Student: This site on Killer suppression protein HigA, from Burkholderiales, has a helix carrying a tryptophan, with acidic residues close by. We have a nanobody designed against it.

Target: MPIQLAFQDENLRKVCESTVSAKRKYGGLAGPSLHARLADLKAADSPSDLVDWGLAKFDQASDSQIIIFIDDEYHVRAAANHNPPPGTPGKLDWKQVTRVKILSIERANEN

Starting binder: EVQLVESGGGLVQPGGSLRLSCAASGFTFSNSWMSWVRQAPGKGLEWIGRINGYGVKAYNPSLESLVTISRDNSKNTLYLQMNSLRAEDTATYYCARTNLATSLRSGFPFDYWGQGTTVTVSS

Predicted complex (target, then binder):
């Protein structure tokens, strides 16, 4: 089943759905990369598929969040969007995730 | 012309270690995302890990404890260190340049590949 995407707010949705808006706000390769990653996520059997190809990683601080890579400067933070979450308490089963909420586009960190 | 040339493959006993190299030319290596990918005989491609231009690494979770990726930008060289090798690690290992603008539907997220180097783990 395709993964359904939701967005934290309308401004984020607009940036994620418009190459021009993404390039204007984040520059560089952000538009094409963001659109490629969202297309990958929608077409995947689960978010684990992106991790298996190095396009994302599971967040170490949160068992329900995933970091999707855009470029050297930015990444997308997203979360499994299920109630209740699939798997066991405290241990999300990412293979059963079919709904994902895009939370933010963040600077890849670094201090 | 973009070239990626892997080396360092060969026969190794189970439990052994091996370091593979990938010599890169024809592009600006220092700001490129580089990956290692492998293909076991009769199997599909399996992404091992990646390193970006700043040295930030990401690994396939199933392999993370077994491998370390590094780069030396002054030598235009990518490395893969493999430890505690097992028979299932027998494969052809490829160096590849990652293209983040490519979706998986249109291919793999790699635009250039080396010819590969073969690692055989045999007791």

Tutor: All structures and binding outcomes here are computed, and none is measured. Numbering runs sequentially along each chain, not by an antibody scheme. That tryptophan is target W53, and against it sit the binder's framework W47 and L104, F108 and F110 from CDR3, the third binding loop. CDR1 and CDR2 reach target F69 and D72.

Student: Is binding preserved in the V56Y+S103P variant?

Tutor: Yes, essentially preserved in the prediction. In CDR2, neither valine nor tyrosine at 56 touches the target steadily, and in CDR3, proline rests on target A36 as serine does. Contacts with target S33, V51 and D52 drop out at no clear cost. The starting sequence remains our working design, the one each round builds on.

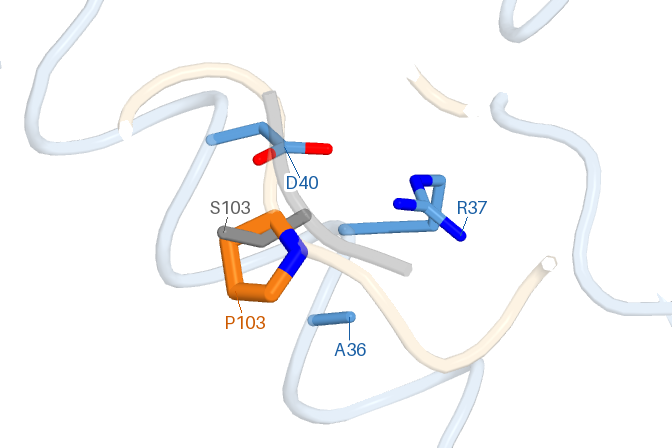
S103P beside target A36, R37 and D40, with the old side chain gray, the new one orange and the target's residues blue. Only one of the repeated predictions is pictured each time, with dashes for its possible hydrogen bonds; a bond that most other predictions lack is treated as absent in the text.

Student: Is the effect of V56N on affinity positive, negative, or null?

Tutor: Positive, as modelled. Unlike valine, asparagine grazes target N109, and binder P109 gains packing on target W53. An amide may suit the polar loop nearby, though so faint a touch hardly explains the gain. V56N joins the working design.

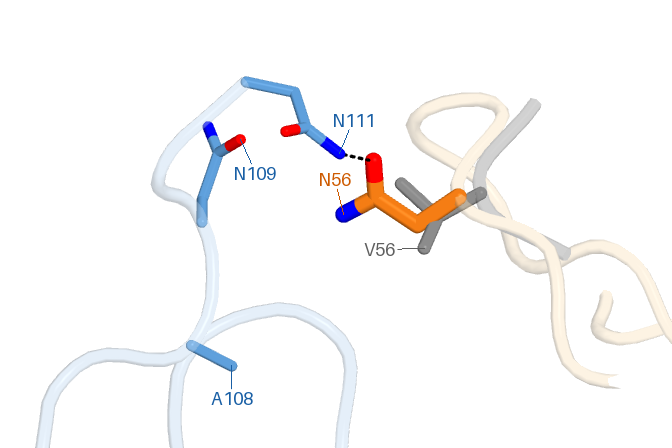
V56N near target A108, N109 and N111.

Student: True or false: Y54H strengthens binding.

Tutor: False; predicted binding is essentially unchanged. This CDR2 tyrosine lies against target D72 and N109, while the smaller histidine ring keeps only D72. The N109 contact seems dispensable, but with nothing gained, tyrosine stays.

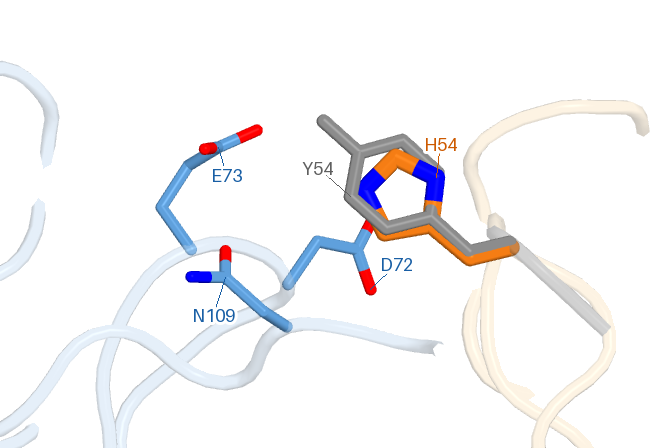
Y54H with target D72, E73 and N109.

Student: Does A101F compromise recognition of the target?

Tutor: No, recognition is predicted to be unaffected. The CDR3 alanine just brushes target P32, S33 and A36, whereas phenylalanine presses against L29, P32 and S33. Covering more of this patch brings no evident benefit, so we keep alanine.

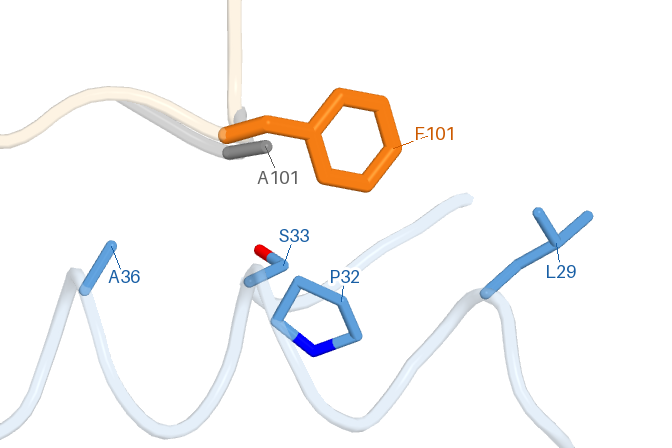
A101F with target L29, P32, S33 and A36.

Student: What's the verdict on Y54T+S103I?

Tutor: Neutral, with computed binding about the same. Threonine, like histidine, keeps target D72 and loses N109. In the working design, binder S103 hydrogen-bonds to target D40; isoleucine has no hydroxyl and leans on target A36 instead, perhaps an even trade. Neither swap is kept.

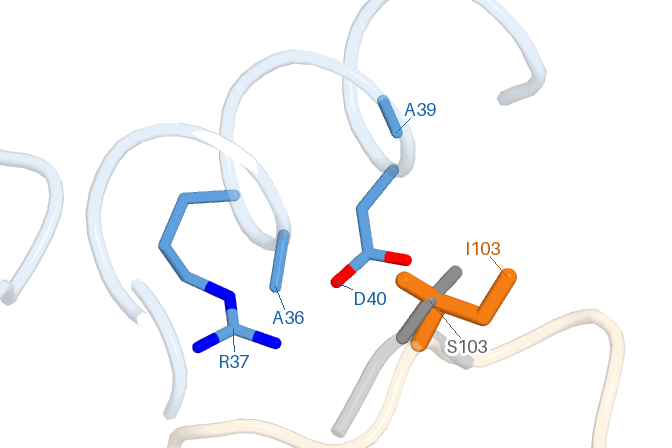
S103I beside target A36, R37, A39 and D40.

Student: Does binding survive T102S+L104K?

Tutor: No, predicted binding falls sharply, and the variant has no reliable placement on the target. Before these CDR3 swaps, binder T102 makes a backbone hydrogen bond to target R37, and L104 makes one to target D40 while nestling against D40, W53 and L55. Burying lysine's charge beside those hydrophobic side chains could be costly, but the round doesn't separate the swaps. Both are dropped.

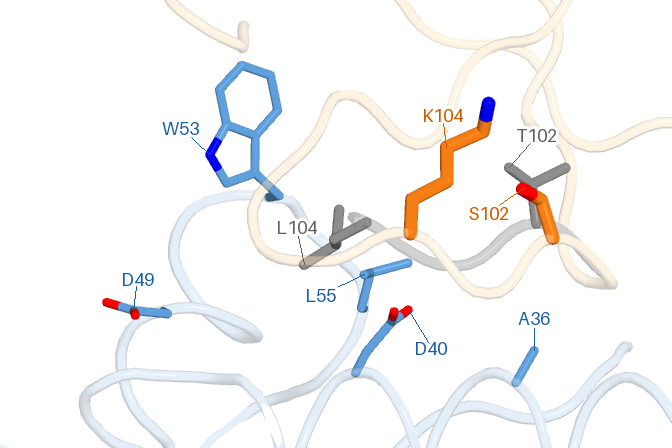
T102S+L104K with target A36, D40, D49, W53 and L55.

Student: Is W33F+L100P positive, negative, or null for affinity?

Tutor: Strongly negative in the prediction, leaving no trustworthy complex to inspect. Binder W33, in CDR1, covers target F69, D71 and D72 and hydrogen-bonds to D72; phenylalanine lacks its ring NH. Binder L100, in CDR3, bonds through its backbone to target S33 and R37, an arrangement proline could distort. Either might be responsible, and we keep neither.

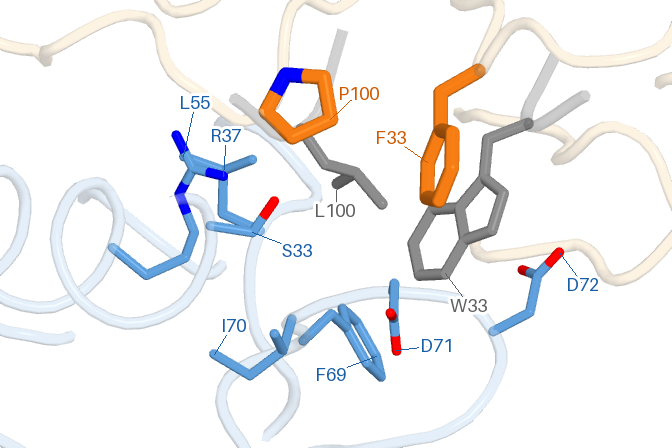
W33F+L100P among target S33, R37, F69, D71 and D72.

Student: True or false: W33K tightens binding.

Tutor: False; modelled binding stays about level. Lysine replaces the ring's contacts with a salt bridge to target D72 and packing on N111. Elsewhere, binder R50 and A58 leave target F69, and binder Y54 leaves D72, while new contacts form with target G54, N111 and D40. A positive charge facing an acid plausibly offsets the lost packing. Tryptophan stays.

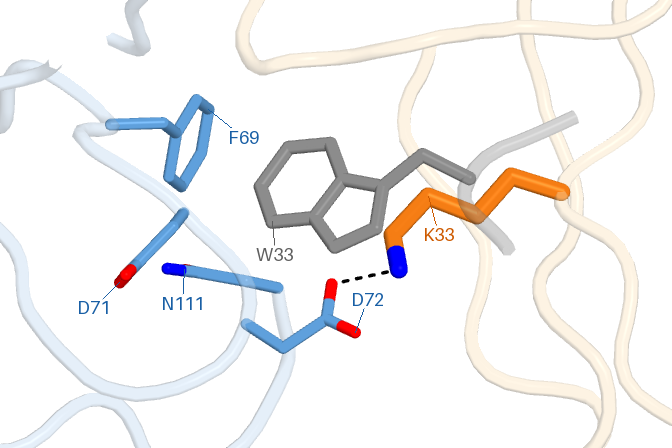
W33K with target F69, D71, D72 and N111.

Student: Does L104V compromise recognition?

Tutor: Yes, recognition is predicted to suffer. Valine retains the backbone bond to target D40 and packing against D40 and W53, but no longer reaches L55. Binder R105 also loses target A43. Leucine's extra carbon appears to matter for filling this space, so it remains.

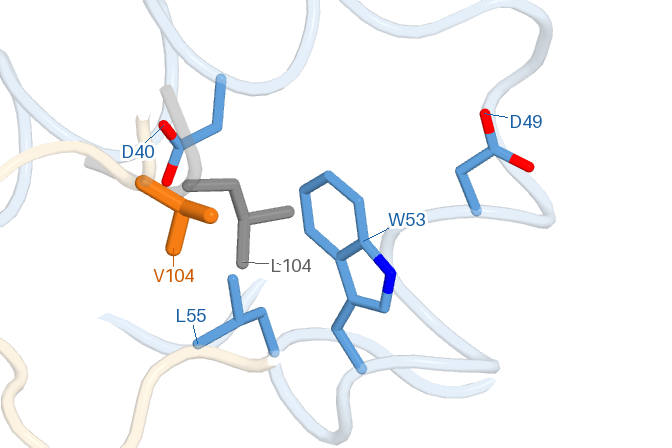
L104V with target D40, D49, W53 and L55.

Student: What's the verdict on Y54Q+L100E?

Tutor: Unfavourable, with much weaker predicted binding and no dependable pose. Binder Y54's packing on target D72 and N109 has tolerated other swaps, so suspicion falls on L100E. It puts a negative charge where the backbone bonds to target S33 and R37, with acidic D71 nearby. That is only an inference from a paired change, and both swaps are set aside.

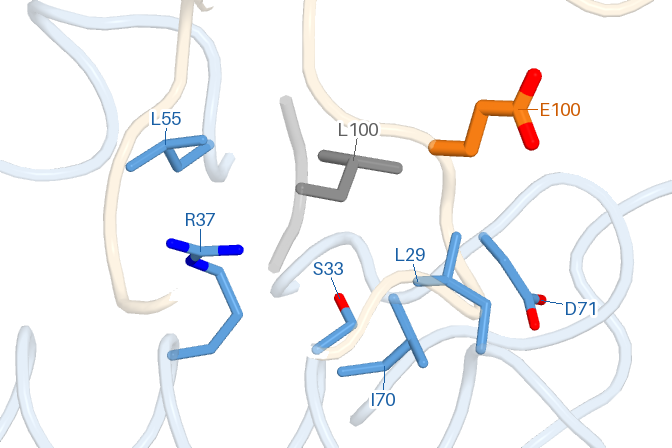
L100E, laid onto the earlier design's pose, with target S33, R37, L55, I70 and D71.

Student: Is binding preserved with S103N+P109V?

Tutor: No, it's expected to be greatly reduced, and the new contacts are too uncertain to read. The working design has serine bonded to target D40 and CDR3's P109 against target W53 and L55. Position 103 has accepted proline and isoleucine, so losing the rigid ring at 109 is the likelier cause, though unproven. Neither swap carries forward.

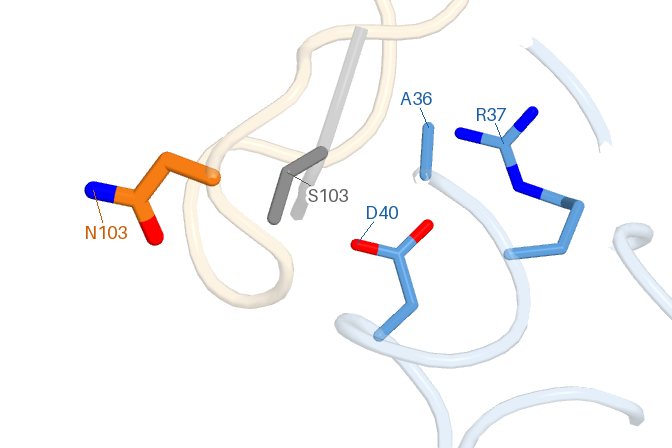
S103N beside target A36, R37 and D40.

Student: Is the effect of L100Y positive, negative, or null?

Tutor: Negative by a wide margin, as computed. This swap alone leaves the binder without a credible docking position. Leucine's contacts with target S33 and R37 run through its backbone, yet the side chain evidently matters. A bulky ring may keep that backbone from settling against the helix. We retain leucine.

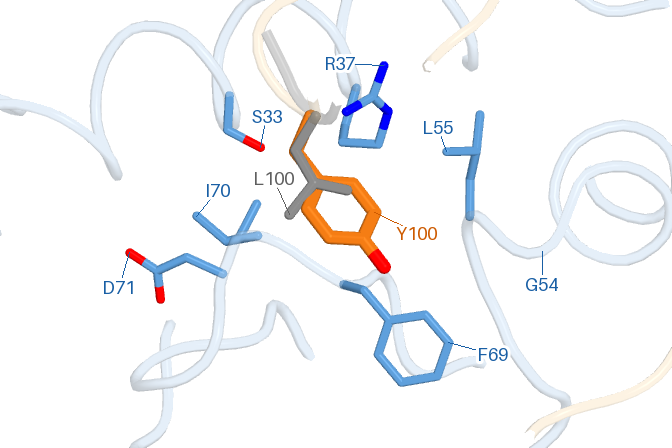
L100Y among target S33, R37, L55, F69, I70 and D71.

Student: True or false: K57T+P109A strengthens binding.

Tutor: False; predicted binding gets far weaker, with no well-defined complex. Binder K57, in CDR2, has no stable target contact, whereas P109 touches target W53 and L55. Both rounds replacing this proline fare badly, suggesting that it supplies packing and shapes CDR3, although neither isolates it. The working design stands.

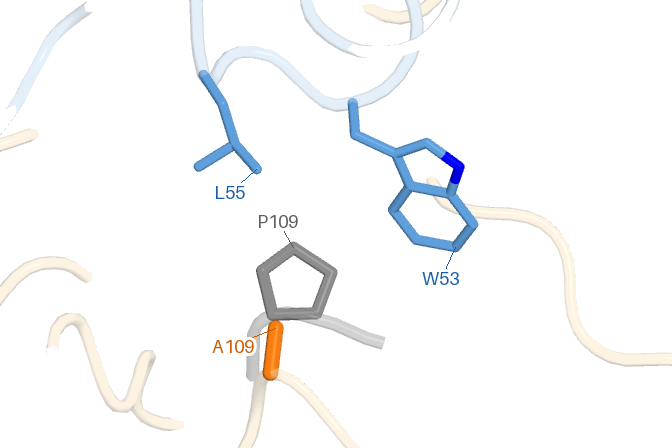
P109A with target W53 and L55.

Student: Does R105A compromise recognition?

Tutor: No, modelled recognition is about the same. The CDR3 arginine rests against target A43, while alanine merely skims target D40. Neither the long chain nor its charge seems essential here, but the swap offers no advantage and isn't adopted.

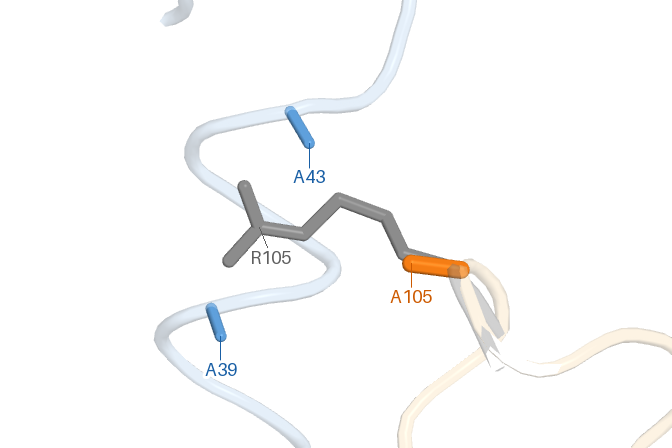
R105A near target A39 and A43.

Student: What's the verdict on R50N+L104G?

Tutor: Unfavourable, with weaker binding predicted. At CDR2 position 50, packing on target F69 gives way to a hydrogen bond with the backbone of target G54. Glycine at 104 keeps the backbone bond to target D40 but loses all packing on D40, W53 and L55. That fits the valine result, though R50N may contribute. Both are discarded.

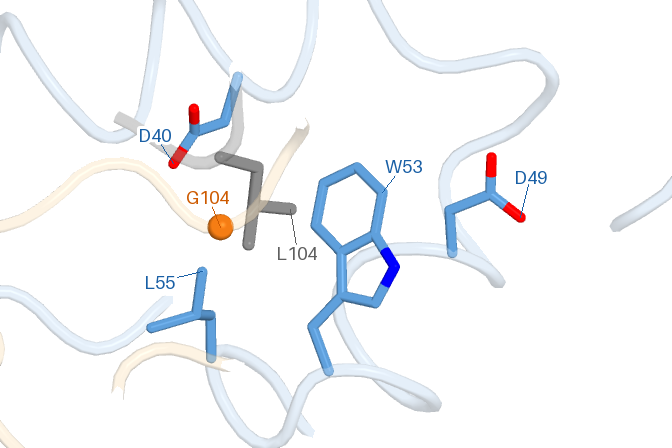
L104G with target D40, D49, W53 and L55.

Student: Is binding preserved in the R105L+S106F variant?

Tutor: Preserved and improved, according to the prediction. Leucine meets target A43 as arginine does, and a nonpolar side chain may suit that methyl group better. Neither serine nor phenylalanine at neighbouring 106 contacts the target steadily, so the contacts don't establish where the gain comes from. Both swaps enter the working design.

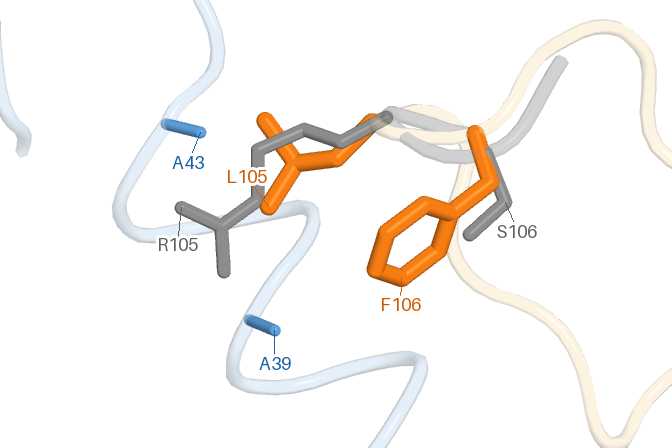
R105L+S106F near target A39 and A43.

Student: Is the effect of G53A+N56Y on affinity positive, negative, or null?

Tutor: Positive, as predicted. Alanine at CDR2 position 53 preserves glycine's backbone bond to target D72. Binder N56 has no steady contact by now, whereas tyrosine lies along target N109 and E110. Binder W33, R50 and N52 also pick up target N111, while binder A58 leaves target F69. Engaging the target's tail may explain the gain, but Y56 makes no lasting contact in V56Y+S103P, so context seems to matter. We keep both swaps.

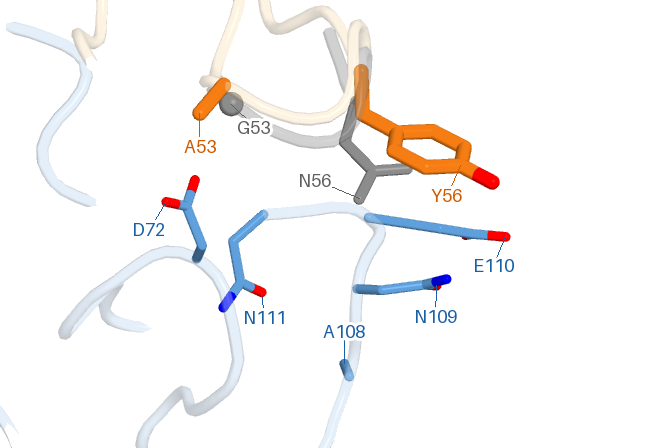
G53A+N56Y with target D72, N109, E110 and N111.

Student: True or false: R50L+A53Y strengthens binding.

Tutor: False; computed binding is much weaker. Leucine touches target G54, giving up arginine's packing on target F69 and its bond to the N111 backbone. The new tyrosine packs against target D72 and bonds to its backbone, and binder Y56 gains target K57 and F69. However, binder W33 loses its packing on target D71, D72 and N111. The added ring may crowd it, or the missing arginine may loosen the region. Neither swap is kept.

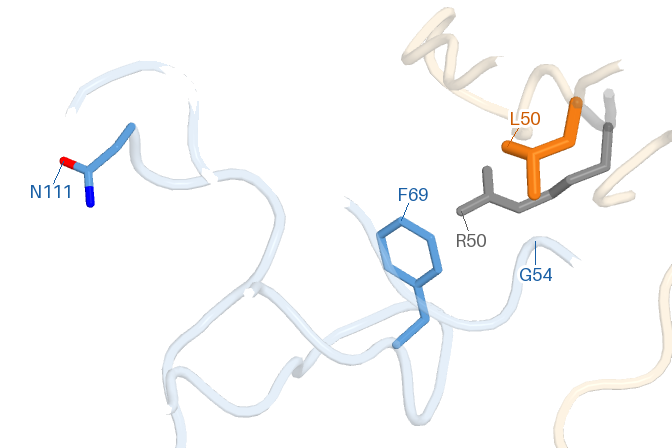
R50L with target G54, F69 and N111.

Student: Which design ranks highest overall?

Tutor: The one carrying G53A+V56Y+R105L+S106F relative to the start. Its predicted binding is far better than the starting design's, with moderate confidence in the modelled interface.

Its sequence: EVQLVESGGGLVQPGGSLRLSCAASGFTFSNSWMSWVRQAPGKGLEWIGRINAYGYKAYNPSLESLVTISRDNSKNTLYLQMNSLRAEDTATYYCARTNLATSLLFGFPFDYWGQGTTVTVSS

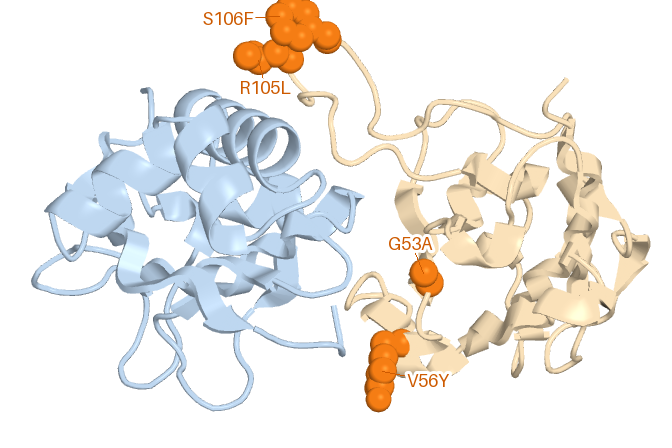
The whole final complex, with the target pale blue, the binder pale orange and the side chains that differ from the start as orange spheres.

Student: So what does this target want from a binder?

Tutor: The predictions favour a hydrophobic cluster around target W53 and L55: leucine at binder 104, probably proline at 109, and the aromatics W47, F108 and F110, which these rounds never vary. Alongside it, binder L100, T102 and L104 lay backbone hydrogen bonds onto target R37 and D40.

Around target F69, D72 and the tail, they favour tryptophan at binder 33, though lysine does about as well, with R50 retained and a small alanine at 53 paired with tyrosine at 56. Leucine at 105 and phenylalanine at 106 are likewise favoured as a pair. Binder positions 54, 101 and 103 accept several side chains without gain.

The predictions argue most directly against shortening L104 or putting tyrosine at 100. From paired swaps, they also caution against charge at either position, proline at 100, replacing P109, and losing R50 while adding bulk at binder 53.